Side-chain choices in a minibinder against a TFIIS-type domain-containing protein

The starting design is a 71-residue minibinder that lays a strand and a helix against a TFIIS-type domain-containing protein from Paenibacillaceae. All structures and effects on binding here are computed rather than measured.

Target: MGEAYKLECGHCGYHTNVFVGIGFMYVDLHSIASFVQDTALKQRIAEFEKEPSTRYEAYNALYRCRACRSLRNELYLEMKSDSDYFVTTYSCGKCMEAMHPVPGDPGAVQLDCPECASGKLTATFYMDWD

Starting design: GIERKIYIVPTRFKDGDIVIMKLIVERDKETGEVTLSYELTGASPAIIADKQEHLNAFLDMFRRNLDNIFN

Predicted starting complex, target first:
Amino acid sequence: MGEAYKLECGHCGYHTNVFVGIGFMYVDLHSIASFVQDTALKQRIAEFEKEPSTRYEAYNALYRCRACRSLRNELYLEMKSDSDYFVTTYSCGKCMEAMHPVPGDPGAVQLDCPECASGKLTATFYMDWD
Amino acid sequence: GIERKIYIVPTRFKDGDIVIMKLIVERDKETGEVTLSYELTGASPAIIADKQEHLNAFLDMFRRNLDNIFN
């Protein structure tokens, strides 16, 4: 079950839509690979698919940069097998720092506005998607 | 020829309204062009119109990954 939130800053008018959770795209690794742009990640998925011991966790996540407050809405994918381990990582496009997934739903965490230093984001759930 | 994948995506809004999105992704085998079309059902035209902005945001998110669906 996926969820959609609208994030809004009442101070500067910044807004964005964030889609989190598990939807139709994530029913198996083959399907996940179809929705991945990064060729290196596609190759990693293919390698893990060959190992019968593979387990994985995948969902849409909100990532934030702790340095500049930038937000990215990206795939979280963690794959484990008897011989290998992989987890998706993302760098902030502005400051190049590592980004981290926000724990829980967007409404449960206080988020700063990425465009104004003083603004706080209001997160409003509006829709489930399958 | 045309390759086609179809996704049925039920959506459930906070106010209880339901809209079913049928996402149709096609690739022209000769040119490699990938296109998305969609059908919105399960609710009246007025309800769909009221939800259109939020549904468009989802479609924009889905479009970001289209080029890779057939690879």

The binder's first strand and the following loop form backbone hydrogen bonds with target Tyr126, Asp128 and Asp130. Its helix sets Phe58, Met61 and Phe62 against a largely aromatic surface made of target Phe19, Phe24, Phe35, Met127 and Trp129. Each mutant is made from and compared with the incumbent, the best design so far.

Binder Tyr7 touches target Phe24 and Phe35, and binder Phe58 touches target Phe19, Met127 and Trp129. Does Y7R/F58D improve binding? No, predicted binding is worse. The binder shifts position, Arg7 forms a salt bridge with target Asp130, and Asp58 finds no lasting partner. A charge probably suits that hydrophobic patch poorly, though either substitution could contribute.

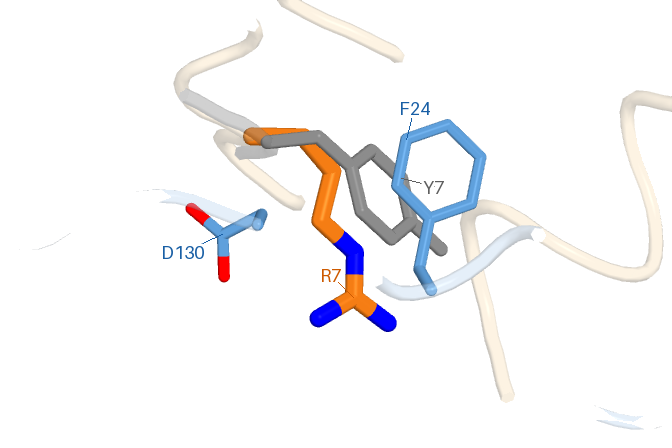
Y7R near target Phe24 and Asp130 (blue), with the old side chain gray, the new one orange and the old binder overlaid on the new pose. Dashes in these pictures mark polar contacts in a single prediction; the description keeps to bonds found in a majority of the models.

Binder Thr11 lies against target Met127 and Trp129, while binder Arg12 pairs backbones with target Asp128. Is binding impaired by T11Q/R12Y? No, it is predicted to be preserved. Both positions keep those contacts, and Tyr12 adds target Met1, while gains and losses nearby may cancel.

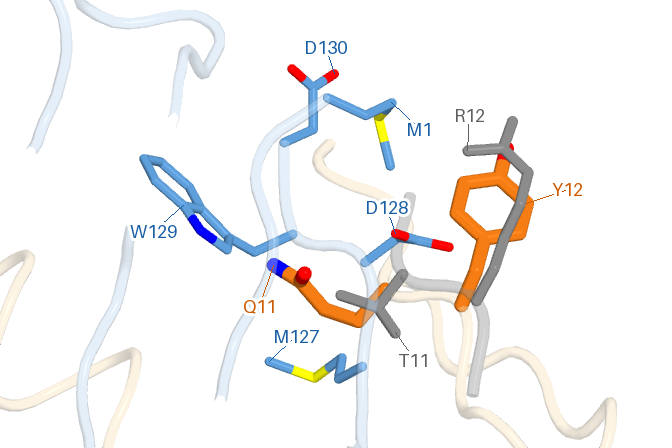
T11Q/R12Y with target Met1, Met127, Asp128 and Trp129.

How does R12H/F58Q, replacing that backbone-paired arginine and the helix ring against target Phe19, Met127 and Trp129, alter the interaction? The predicted interaction is greatly diminished. The binder cannot be placed reliably, so its new contacts are unknown. Since position 12 tolerates tyrosine, losing Phe58 is the likelier cause, though it is not tested alone.

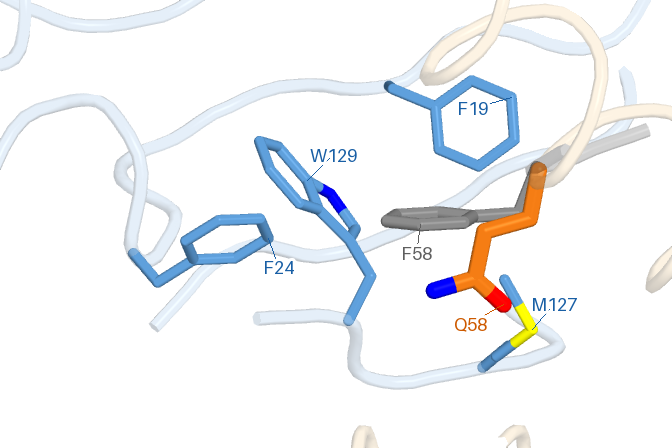
F58Q with target Phe19, Phe24, Met127 and Trp129.

Does T11F, at the threonine touching target Met127 and Trp129, make the binder stick better? No, computed binding stays roughly where it was. The ring meets the same two residues, but binder Phe58 loses target Met127, so one contact may simply displace another.

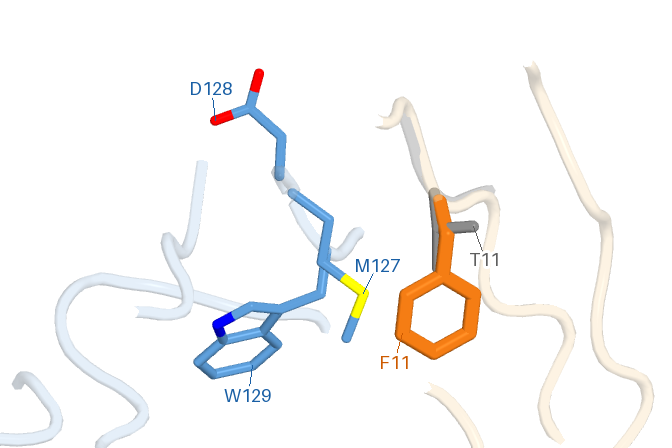
T11F beside target Met127, Asp128 and Trp129.

Binder His54, in the helix, rests on target Tyr126. Does H54W strengthen binding? No, the mutant is predicted to bind worse. Trp54 keeps that contact and reaches target Lys6, which loses its salt bridge to binder Glu53. The bulky ring plausibly disrupts this charge pair.

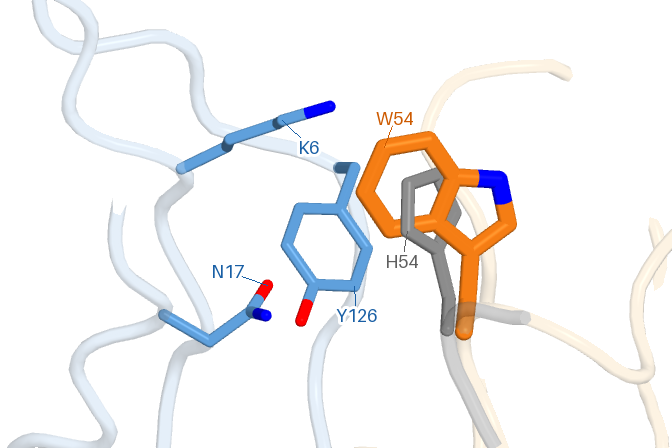
H54W among target Lys6, Asn17 and Tyr126.

Binder Leu23, on the second strand, grazes target Phe24, and binder Asn65 meets target Phe35. Is binding impaired by L23A/N65Y? Yes, modelled binding is impaired. Ala23 makes no persistent target contact, and Tyr65 trades target Phe35 for a hydrogen bond to target Asn60. Binder Thr11 also loses target Trp129. Reduced packing may be responsible, but the two substitutions cannot be separated.

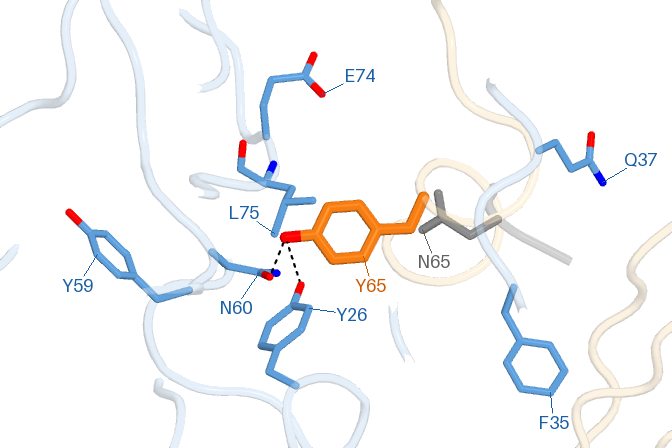
N65Y near target Phe35, Asn60 and Glu74.

Binder Pro10 both touches target Asp130 and bonds to its backbone. What does P10T do to the interaction? It leaves the predicted interaction essentially unaltered. Thr10 keeps the hydrogen bond without the packing, and binder Thr11 loses target Trp129. The proline ring appears dispensable.

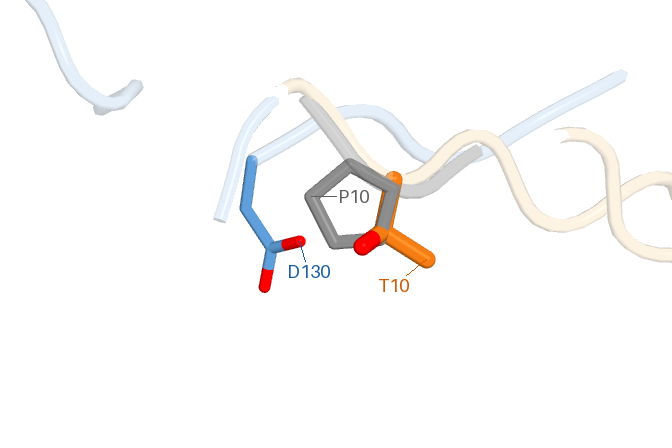
P10T next to target Asp130.

Binder Phe13 leans on target Met127. Binder Asn68 touches target Val36, Gln37 and Lys42 and hydrogen-bonds to that valine's backbone. Does F13V/N68L give a firmer hold? No, predicted binding is far worse. No dependable bound arrangement emerges, so contacts cannot show which substitution is responsible.

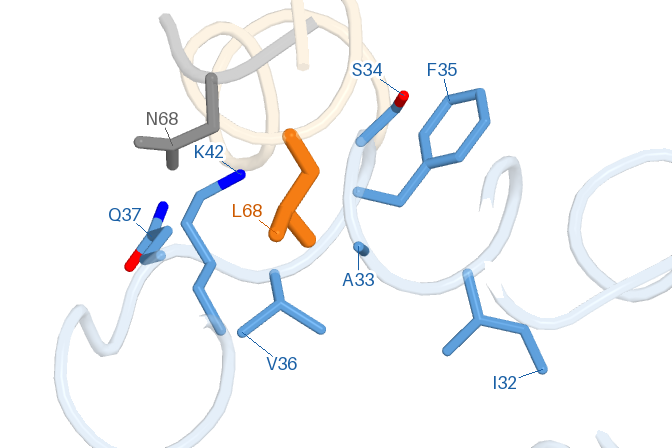
N68L overlaid on the earlier design's pose, near target Phe35, Val36, Gln37 and Lys42.

On the binder helix, Met61 contacts target Phe19, and Asn65 contacts target Phe35. Does M61W/N65F improve binding? Yes, predicted binding goes up, and this mutant becomes the incumbent. Trp61 spans target Phe19, Met25 and Trp129, while Phe65 meets target Met25 and Phe35. Together the rings probably cover the hydrophobic surface more fully, although neither can be credited alone.

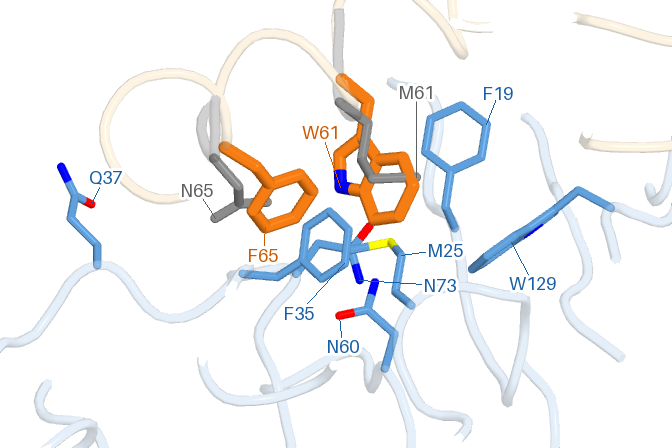
M61W/N65F with target Phe19, Met25, Phe35 and Trp129.

Binder Tyr7 sits against target Phe24 and Phe35, and binder His54 against target Tyr126. Is binding impaired by Y7V/H54V? Yes, computed binding falls sharply. Val54 still touches target Tyr126, but Val7 has no stable hold on the target. This suggests that valine is too short at position 7, without clearing the other substitution.

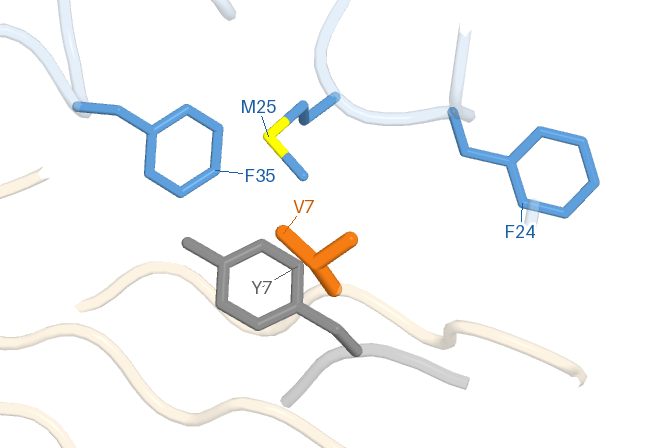
Y7V with target Phe24, Met25 and Phe35.

How does T11K, at the strand threonine lying on target Met127 and Trp129, change the interaction? Its predicted strength is about the same. Lys11 keeps both contacts and hydrogen-bonds to the tryptophan's backbone, but binder Pro10 loses its bond to target Asp130. Along with shifts in nearby packing, this looks like an even trade.

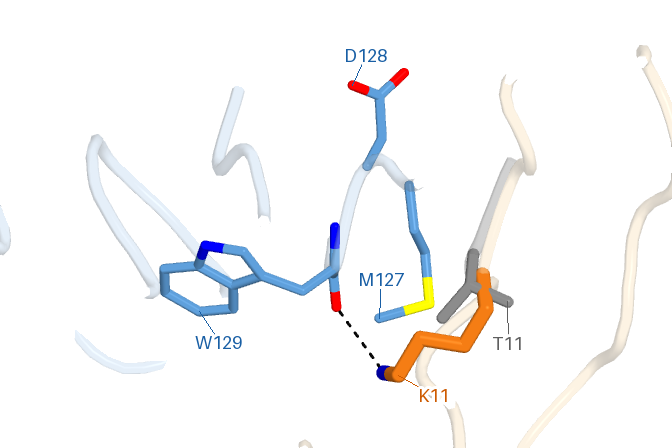
T11K alongside target Met127, Asp128 and Trp129.

In the incumbent, binder Asn68 touches target Val36 and Gln37 but no longer makes its earlier hydrogen bond. Does N68A make the binder stick better? Yes, it improves predicted binding and joins M61W/N65F in the incumbent. Ala68 keeps both contacts, adds target Phe35, and hydrogen-bonds through its backbone to target Lys42. A small side chain probably lets the end of the helix settle closer.

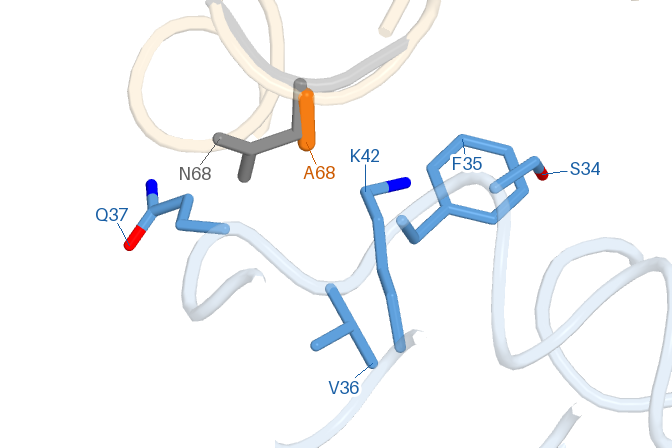
N68A among target Phe35, Val36, Gln37 and Lys42.

Does Y7F, which removes the hydroxyl from the binder ring touching target Phe24 and Phe35, increase binding? No, modelled binding stays about the same. Phe7 retains both partners, suggesting that the ring does the work here.

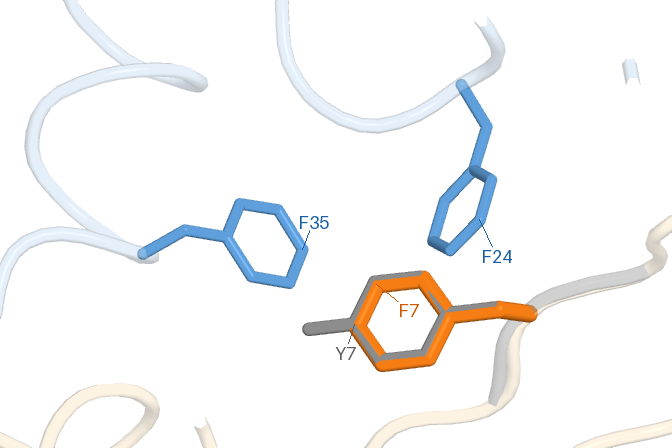
Y7F beside target Phe24 and Phe35.

Binder Phe65 rests against target Met25 and Phe35. Is binding impaired by F65I? Yes, it is predicted to weaken. Ile65 keeps target Phe35 but exchanges target Met25 for Glu74. Among other rearrangements, binder Glu53 loses its salt bridge, binder Arg64 loses its bond to target Gln37, and binder Arg27 nears the similarly charged target Lys42. Hydrophobicity alone seems insufficient, and the flat ring probably fits better than a branched chain.

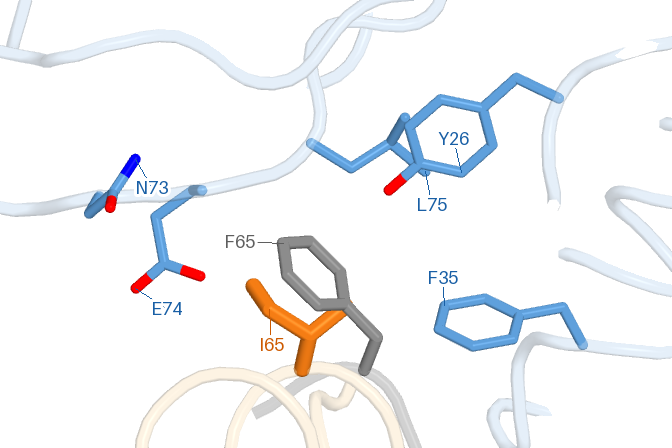
F65I near target Phe35, Asn73 and Glu74, with the old binder overlaid on the new pose.

Binder Lys14, in the loop, touches target Phe125 and Tyr126 and pairs backbones with the latter. Binder Arg64 hydrogen-bonds to target Gln37 and Asn73 and forms a salt bridge with target Glu74. How does K14N/R64Y alter the interaction? The computed interaction is little changed. Asn14 keeps the loop contacts and adds a bond to the backbone of target Phe125. Tyr64 gives up target Asn73 and Glu74 for extra packing and hydrogen bonding with target Gln37, so gains may offset losses.

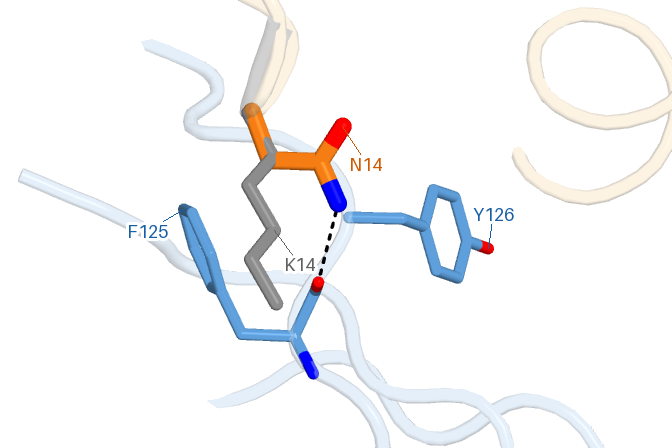
K14N with target Phe125 and Tyr126.

Binder Ile69, near the end of the helix, touches target Phe35. Does I69L tighten the hold? No, expected binding remains roughly level. Leu69 keeps that contact and adds target Ser34, so either aliphatic shape appears to serve.

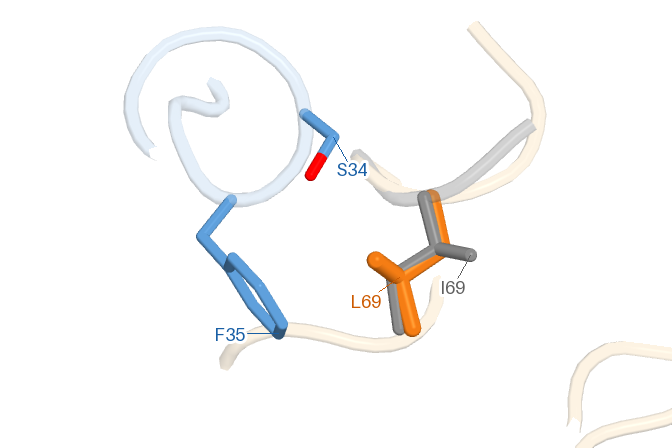
I69L next to target Ser34 and Phe35.

The best design overall carries M61W/N65F/N68A and is predicted to bind far better than the start, with a confidently modelled interface.

Final design: GIERKIYIVPTRFKDGDIVIMKLIVERDKETGEVTLSYELTGASPAIIADKQEHLNAFLDWFRRFLDAIFN

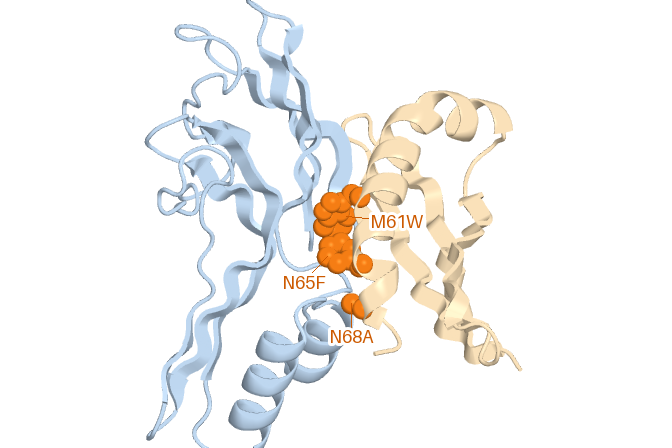
The final complex, with the target pale blue, the binder pale orange and the M61W/N65F/N68A side chains as orange spheres.

For this target, the predictions favor a binder that pairs backbones along target Tyr126 to Asp130 and covers the adjoining hydrophobic surface with rings: tyrosine or phenylalanine at binder position 7, plus Phe58, Trp61, Phe62 and Phe65. They also favor a small alanine at 68, and His54 beside an intact salt bridge from binder Glu53 to target Lys6. Binder positions 10, 11, 12, 14, 64 and 69 accept some variation without predicted gain. The predictions argue against tryptophan at 54 and isoleucine at 65. Less certainly, because the evidence comes from paired substitutions, they disfavor polar residues at 58, valine at 7, and the combinations L23A/N65Y and F13V/N68L.